# Reshaping a minibinder against very short patch repair endonuclease

The binder covered a stretch of helices and loops on very short patch repair endonuclease, a bacterial DNA repair enzyme. This surface combined aromatic side chains with positively charged arginines and lysine, small polar residues and an acidic spot.

Target sequence: MDKVSSTQRSWIMSRVRSQNSQAELVVRRLIYSMGFRYRLHRKDLPGKPDIVLARLKCVVFVNGCFWHQHRCKRGNRRPASNREYWIKKLQRNVSRDRLNIAKLKKQGWAVLVVWECQTAQRGGERLKRVVSKFLANRGQRPIKARP

Starting binder, 83 residues: MLKKLKQAALNLFYQVEKNFDAEDSKFMLDYFKSELKYIKKDFMKKSPDGKKIKKGVKKYKKEFEKHYKKGDLAGYLKWLESQ

At the outset, the binder's first helix reached target Gln22, Glu24, Asp50 and Trp67, while its second lay across target Phe66, Trp67, Tyr85 and Trp86 and extended to Arg74 and Arg77. Each mutant carried one swap in the current lead, meaning the best design up to that point. All structures and binding outcomes here came from a prediction model, and none was measured.

## 1. Proline in place of Leu77

Binder Leu77, in helix 4, had no consistent partner on the target. The mutant scored level with the starting design, which remained the current lead. Proline only grazed target Arg15, and the binder shifted, losing contacts with target Pro79, Ser81 and Asn82. Proline usually disrupts helices, but perhaps little depended on this segment.

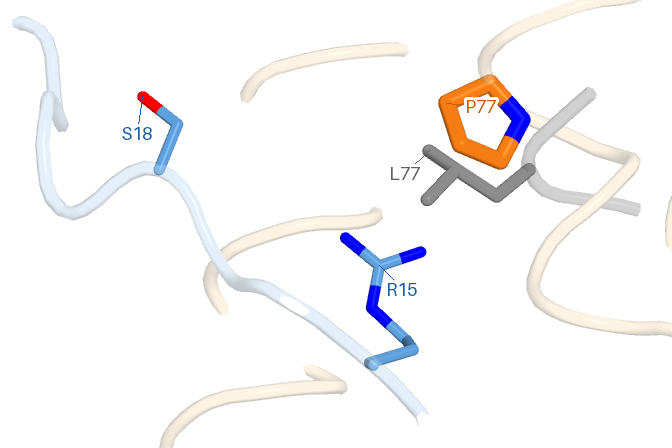
Proline (orange) in place of binder Leu77 (gray), with target Arg15 and Ser18 in blue. The close-ups each come from a single predicted structure, whose polar contacts are dashed; the text follows the consensus of the predictions, so the two can differ.

## 2. Valine in place of Glu35

In helix 2, binder Glu35 formed salt bridges with target Arg74 and Arg77. Computed binding went down with valine. The new side chain found no lasting contact, the binder moved, and its Tyr31 lost a hydrogen bond to target Trp67. A short, uncharged residue probably had little to offer the arginines.

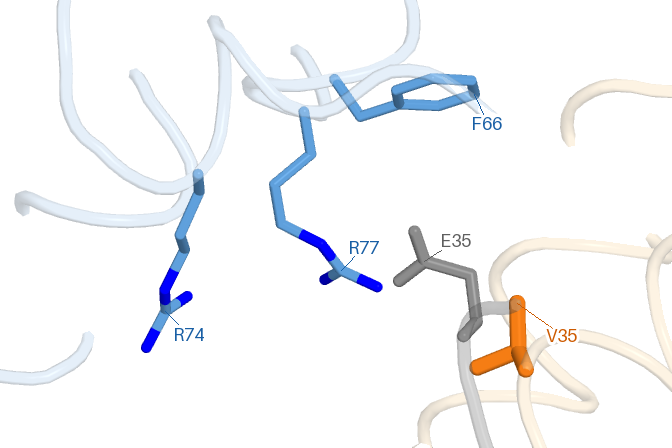
Valine in place of binder Glu35, with target Phe66, Arg74 and Arg77.

## 3. Histidine in place of Tyr38

Binder Tyr38, a turn farther along helix 2, rested against target Arg77. The swap left computed binding about unchanged and was not kept. Histidine made no stable contact, but as the binder resettled, its Tyr14 met target Asn20 and Ser21. That gain may have offset hydrogen bonds lost by binder Asp30 and Tyr31.

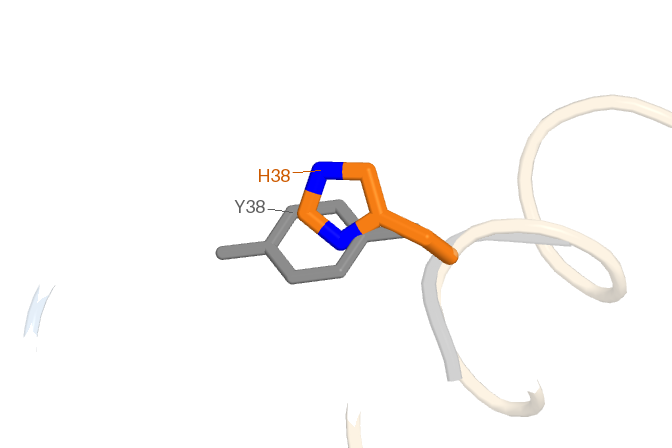
Histidine in place of binder Tyr38, with the old binder laid onto the new pose.

## 4. Methionine in place of Ser25

Binder Ser25 sat early in helix 2 without a regular target contact. This mutant scored above the starting design and became the current lead. Methionine packed against target Val4 and Arg9, and the binder repositioned so that its Glu17 met target Met13 and Arg17. The long, flexible, nonpolar side chain probably spanned a gap that serine could not.

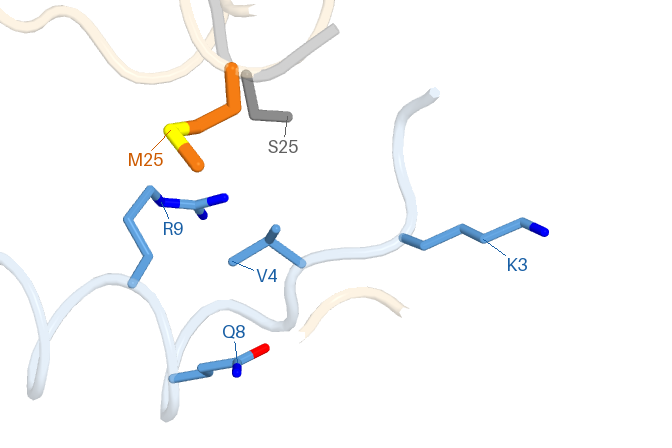
Methionine in place of binder Ser25, with target Lys3, Val4, Gln8 and Arg9.

## 5. Glutamate in place of Tyr38

In the current lead, binder Tyr38 lay against target Lys73, Arg74 and Arg77. With glutamate, computed binding went down sharply. Of those partners only Arg77 remained, and no salt bridge formed. Although an acid looks suited to basic neighbours, a broad ring probably supported their long side chains better.

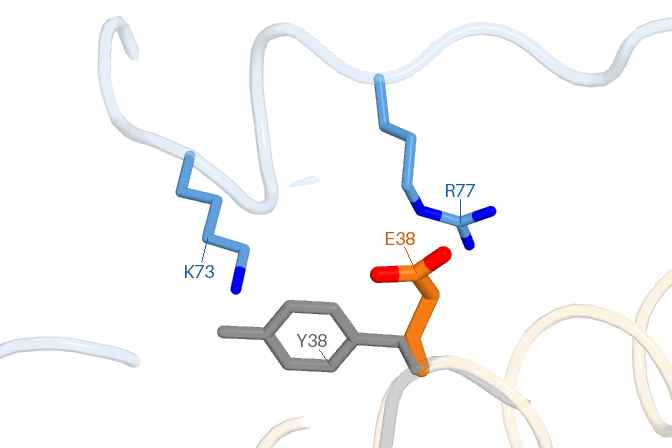
Glutamate in place of binder Tyr38, with target Lys73 and Arg77 and the old binder overlaid on the new pose.

## 6. Glutamate in place of Asp30

Binder Asp30, in helix 2, nestled against target Pro79, Ser81 and Trp86 and hydrogen-bonded to Asn82 and Trp86. The mutant scored below the current lead. Glutamate bonded to target Ser81 and Asn82 but gave up Pro79 and Trp86 as the binder shifted. The charge was unchanged, so the extra length was the likely problem.

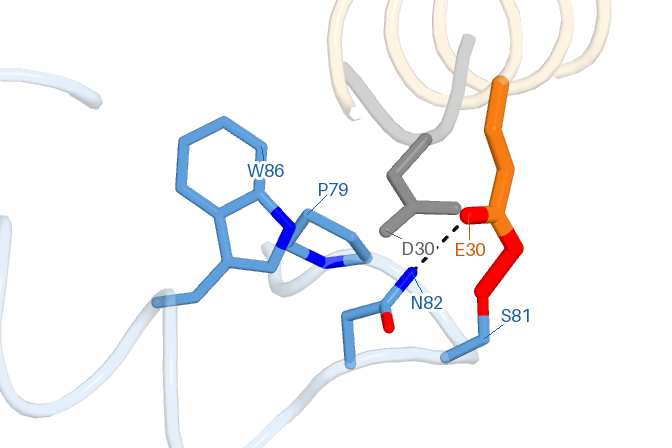
Glutamate in place of binder Asp30, with target Pro79, Ser81, Asn82 and Trp86.

## 7. Methionine in place of Leu73

From helix 4, binder Leu73 touched target Val4 and Ile12. This swap sent computed binding down. Methionine lay against target Trp11 instead, with a backbone hydrogen bond to target Ser14, and binder Glu17 left target Met13 and Arg17. The change of shape seemed to draw the binder into a less favorable position.

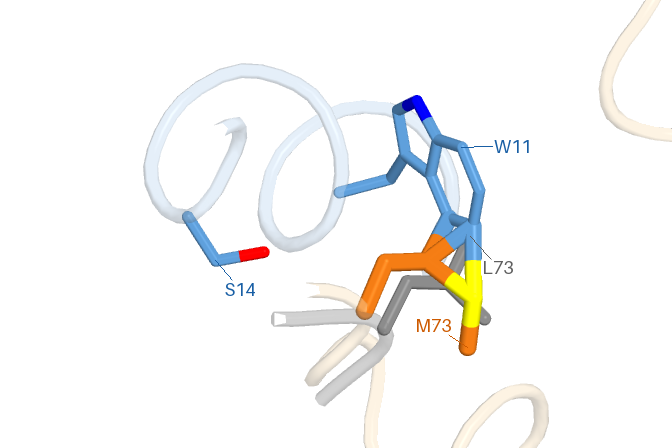
Methionine in place of binder Leu73, with target Trp11 and Ser14 and the old binder overlaid on the new pose.

## 8. Leucine in place of Tyr31

Binder Tyr31, in helix 2, sat among target Phe66, Trp67 and Trp86 and hydrogen-bonded to Trp67. The leucine mutant scored far below the current lead. It could not be placed reliably on the target, so its contacts were unknown. Leucine presumably could not stand in for a flat ring within this aromatic cluster.

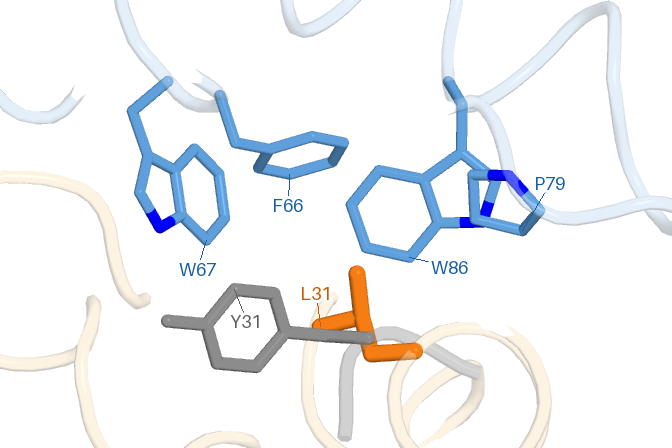
Leucine in place of binder Tyr31, with target Phe66, Trp67, Pro79 and Trp86.

## 9. Serine in place of Lys26

Binder Lys26, in helix 2, only brushed target Met1 and Asp2. Computed binding went down steeply after the swap. Serine still grazed target Met1, but the binder moved and lost contacts with target Met13, Arg17 and His68. Lysine may have helped orient it, though such faint local contacts did not explain so large a drop.

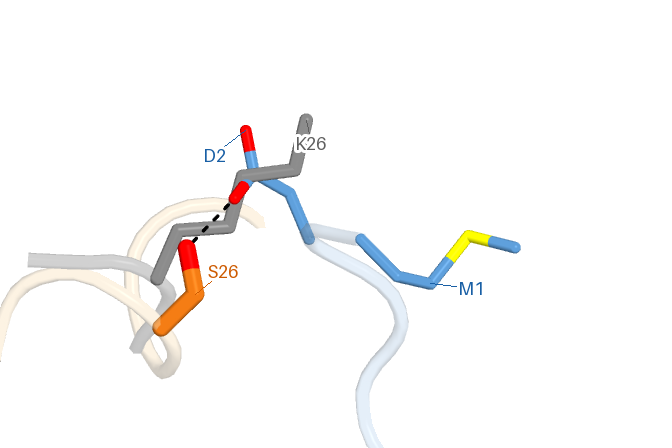
Serine in place of binder Lys26, with target Met1 and Asp2.

## 10. Phenylalanine in place of Tyr31

This swap removed only the hydroxyl from binder Tyr31, the residue bonded to target Trp67 in the aromatic cluster. The mutant scored below the current lead. Phenylalanine kept the packing against target Phe66, Trp67 and Trp86 but lacked the hydrogen bond. Set beside the larger loss with leucine, this suggested that both ring and hydroxyl contributed.

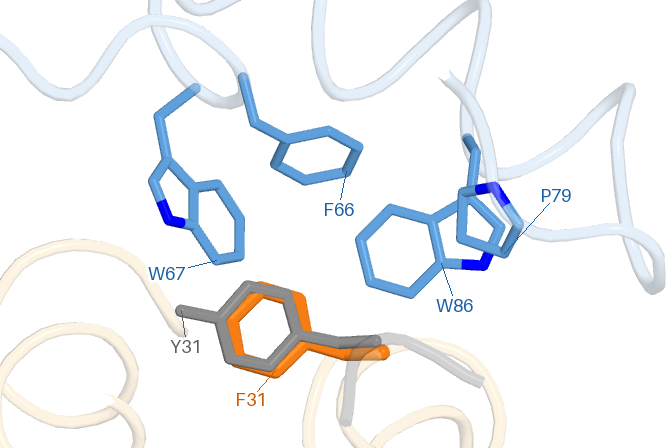
Phenylalanine in place of binder Tyr31, with target Phe66, Trp67, Pro79 and Trp86.

## 11. Arginine in place of Tyr38

Here a positive charge replaced the binder ring that leaned on target Lys73, Arg74 and Arg77. Computed binding went down. Arginine retained only target Arg77, bringing like charges together, and the binder shifted. Repulsion may have played a part, but glutamate had fared worse still, so lost ring packing was the likelier shared cause.

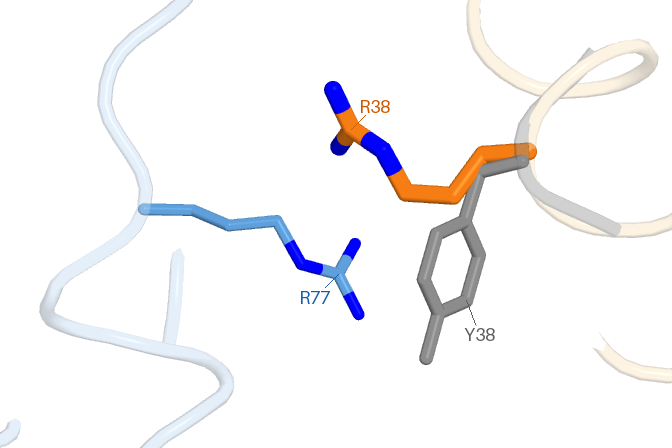
Arginine in place of binder Tyr38, with target Arg77 and the old binder overlaid on the new pose.

## 12. Glycine in place of Gln7

Binder Gln7, in helix 1, touched target Gln22. The mutant scored about even with the current lead and was not carried forward. Glycine, having no side chain, dropped that contact while the rest of the interface held. The contact therefore seemed to contribute little.

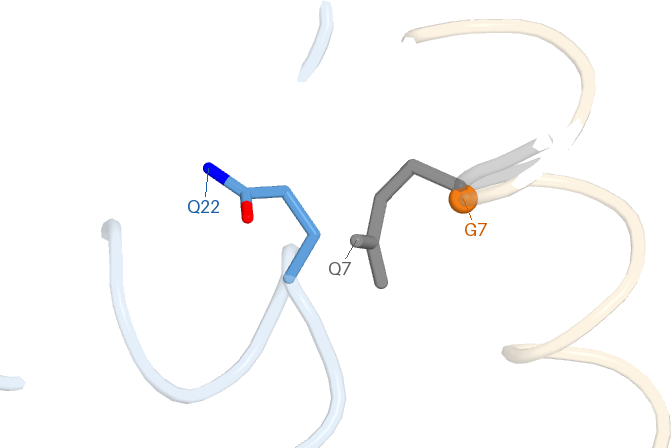
Glycine in place of binder Gln7, with target Gln22.

## 13. Asparagine in place of Phe27

In helix 2, binder Phe27 covered target Asn82, Tyr85 and Trp86. With asparagine there, computed binding went down. The new residue hydrogen-bonded to Asn82 and still touched both target rings. An added polar bond apparently did not repay the loss of a large nonpolar face.

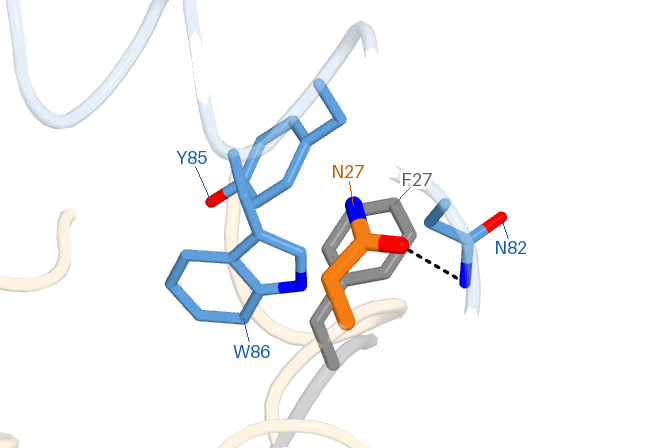
Asparagine in place of binder Phe27, with target Asn82, Tyr85 and Trp86.

## 14. Leucine in place of Phe20

Binder Phe20, in the loop after helix 1, had originally touched target Trp67 and Trp86, but in the current lead it merely skimmed target Arg9. Computed binding went up, and this mutant, still carrying Met25, became the current lead. Leucine settled against target Trp67, while binder Ala22 reached target Arg9 and binder Leu73 gained a backbone hydrogen bond to target Gln8. The smaller side chain probably fitted the loop better, outweighing a salt bridge lost between binder Asp24 and target Lys89.

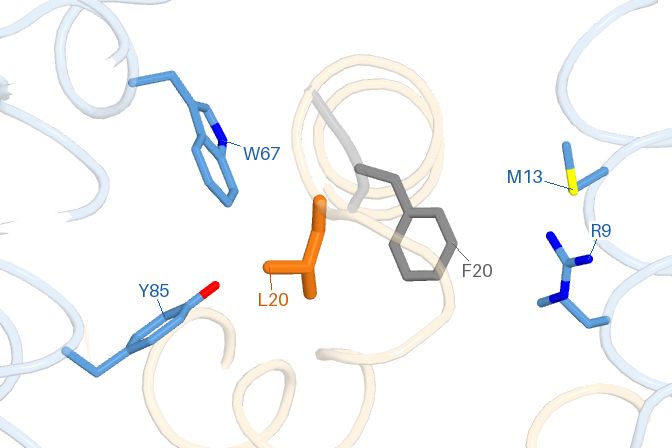
Leucine in place of binder Phe20, with target Arg9, Met13, Trp67 and Tyr85.

## 15. Tyrosine in place of Leu12

Binder Leu12, in helix 1, made only glancing contact with target Arg74. The tyrosine mutant scored far below the current lead. Tyrosine found no regular partner, and binder Asp21 and Ala22 lost their holds on target Lys89 and Arg9, respectively. The bulkier ring may have disturbed the binder's own packing, although the contacts left the cause uncertain.

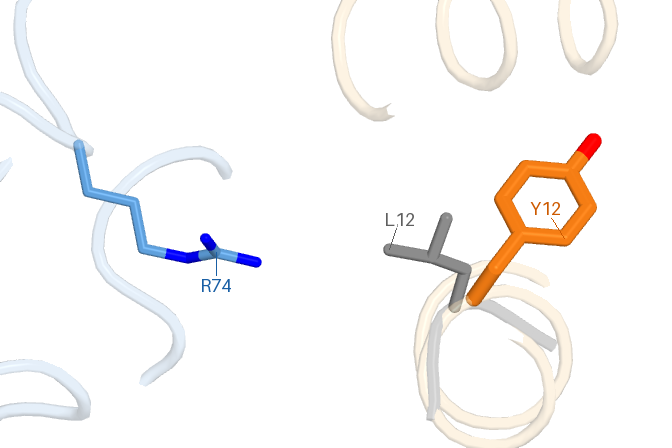
Tyrosine in place of binder Leu12, with target Arg74.

## 16. Glutamate in place of Asp30, alongside Leu20

This swap recurred in the newer lead, where binder Asp30 fitted against target Pro79, Ser81, Asn82 and Trp86. Computed binding went down by a wide margin. Glutamate kept the hydrogen bonds to Asn82 and Trp86 and added bonds to Ser81, but no longer packed against Trp86. As before, the shorter acid probably fitted better, and extra hydrogen bonds were no substitute.

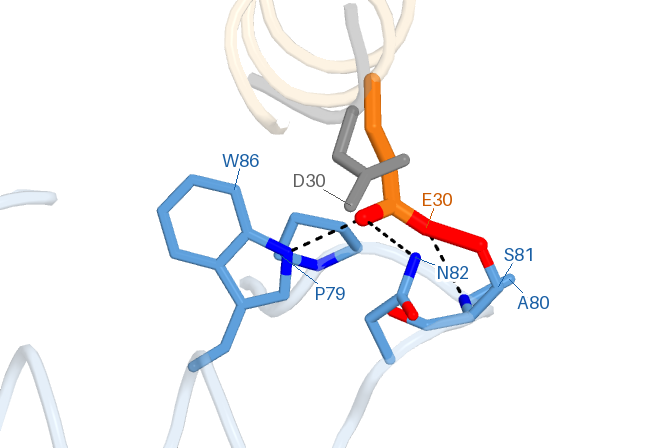
Glutamate in place of binder Asp30, with target Pro79, Ala80, Ser81, Asn82 and Trp86.

## 17. Leucine in place of Tyr68

Binder Tyr68, in helix 3, scarcely reached target Met1. The swap put the mutant far below the current lead. Leucine had no dependable target contact, and distant binder Glu17 lost both target Met13 and its salt bridge to target Arg17. Tyrosine may have mattered more as a support for the binder's shape than as a contact.

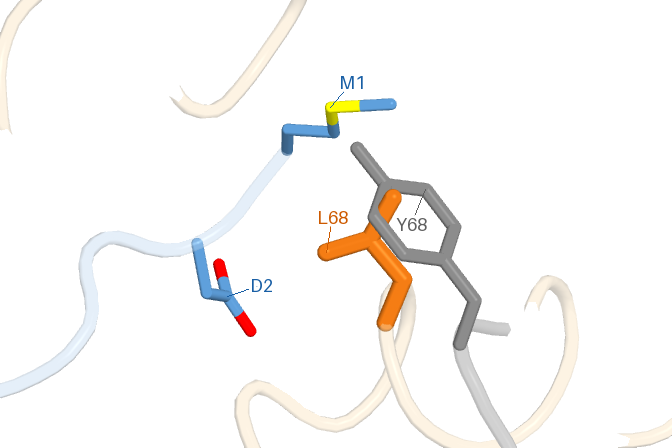
Leucine in place of binder Tyr68, with target Met1 and Asp2.

## 18. Glutamate in place of Tyr31

An acid now replaced the binder ring lodged among target Phe66, Trp67 and Trp86. Computed binding went down heavily. Glutamate formed a salt bridge with target Arg77, bonded to the backbone of target Ala80 and Ser81, and still touched Trp86, but it abandoned Phe66 and Trp67. New polar contacts apparently could not replace the aromatic fit.

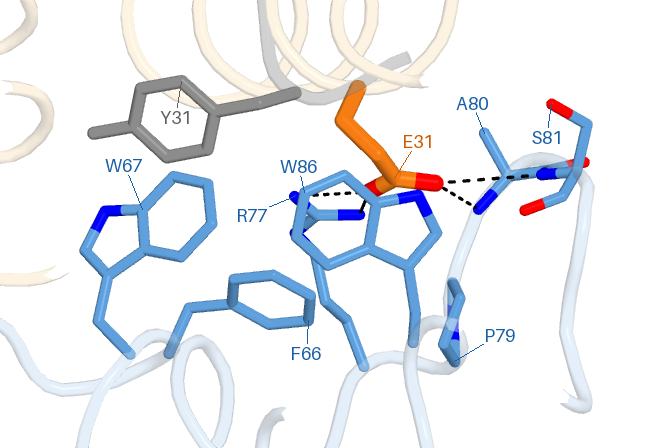
Glutamate in place of binder Tyr31, with target Phe66, Trp67, Arg77, Pro79, Ala80, Ser81 and Trp86.

## 19. Arginine in place of Tyr68

Binder Tyr68, lightly touching target Met1, gave way to a long basic side chain. This mutant scored below the current lead. Arginine formed a salt bridge with target Asp2, while binder Asp21 lost its bridge to target Lys89. The new pairing may explain why arginine cost less than leucine, though neither seemed to replace the ring's support.

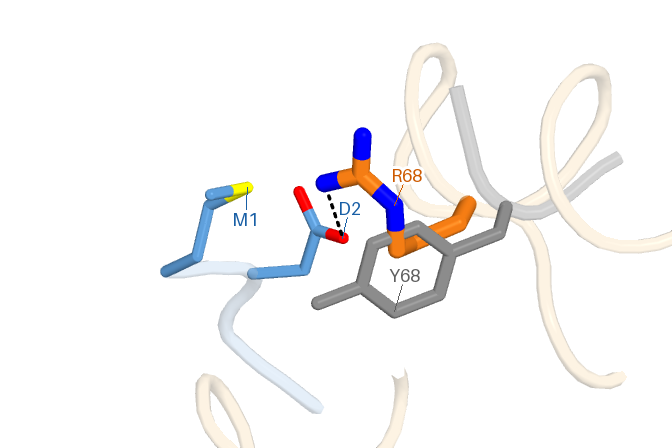
Arginine in place of binder Tyr68, with target Met1 and Asp2.

## The final design and what the target wanted

The best design was mutant 14, with methionine in place of Ser25 and leucine in place of Phe20. It scored far above the starting design, and its interface was predicted with confidence.

Final binder: MLKKLKQAALNLFYQVEKNLDAEDMKFMLDYFKSELKYIKKDFMKKSPDGKKIKKGVKKYKKEFEKHYKKGDLAGYLKWLESQ

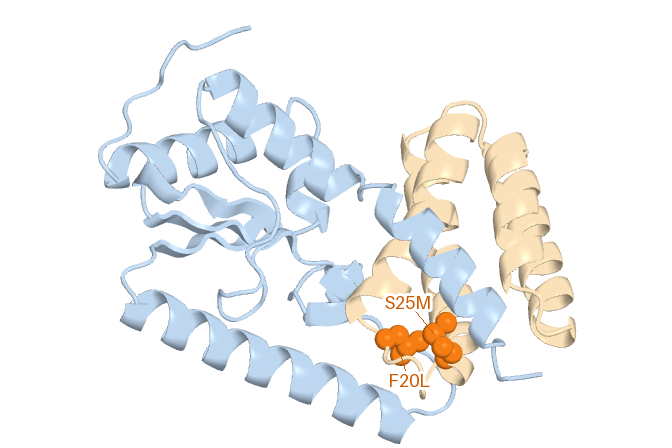
The final complex, with the target pale blue, the binder pale orange, and binder Leu20 and Met25 as orange spheres.

The predictions favored an interface built around binder helix 2. Position 31 needed tyrosine, whose ring and hydroxyl suited target Phe66, Trp67 and Trp86. Position 27 did better with phenylalanine against target Tyr85 and Trp86, and position 38 with tyrosine than with either charge along target Lys73, Arg74 and Arg77. Acids were favored where their reach matched: short aspartate at 30 beside target Asn82 and Trp86, and glutamate at 35 for target Arg74 and Arg77.

The predicted gains came from nonpolar side chains at underused binder positions, methionine at 25 toward target Val4 and leucine at 20 against target Trp67. The predictions also favored retaining binder Leu73, along with Leu12, Lys26 and Tyr68, which hardly touched the target. They argued against lengthening binder Asp30, replacing Glu35 with a short nonpolar residue, or trading a well-packed aromatic ring for an extra hydrogen bond or salt bridge.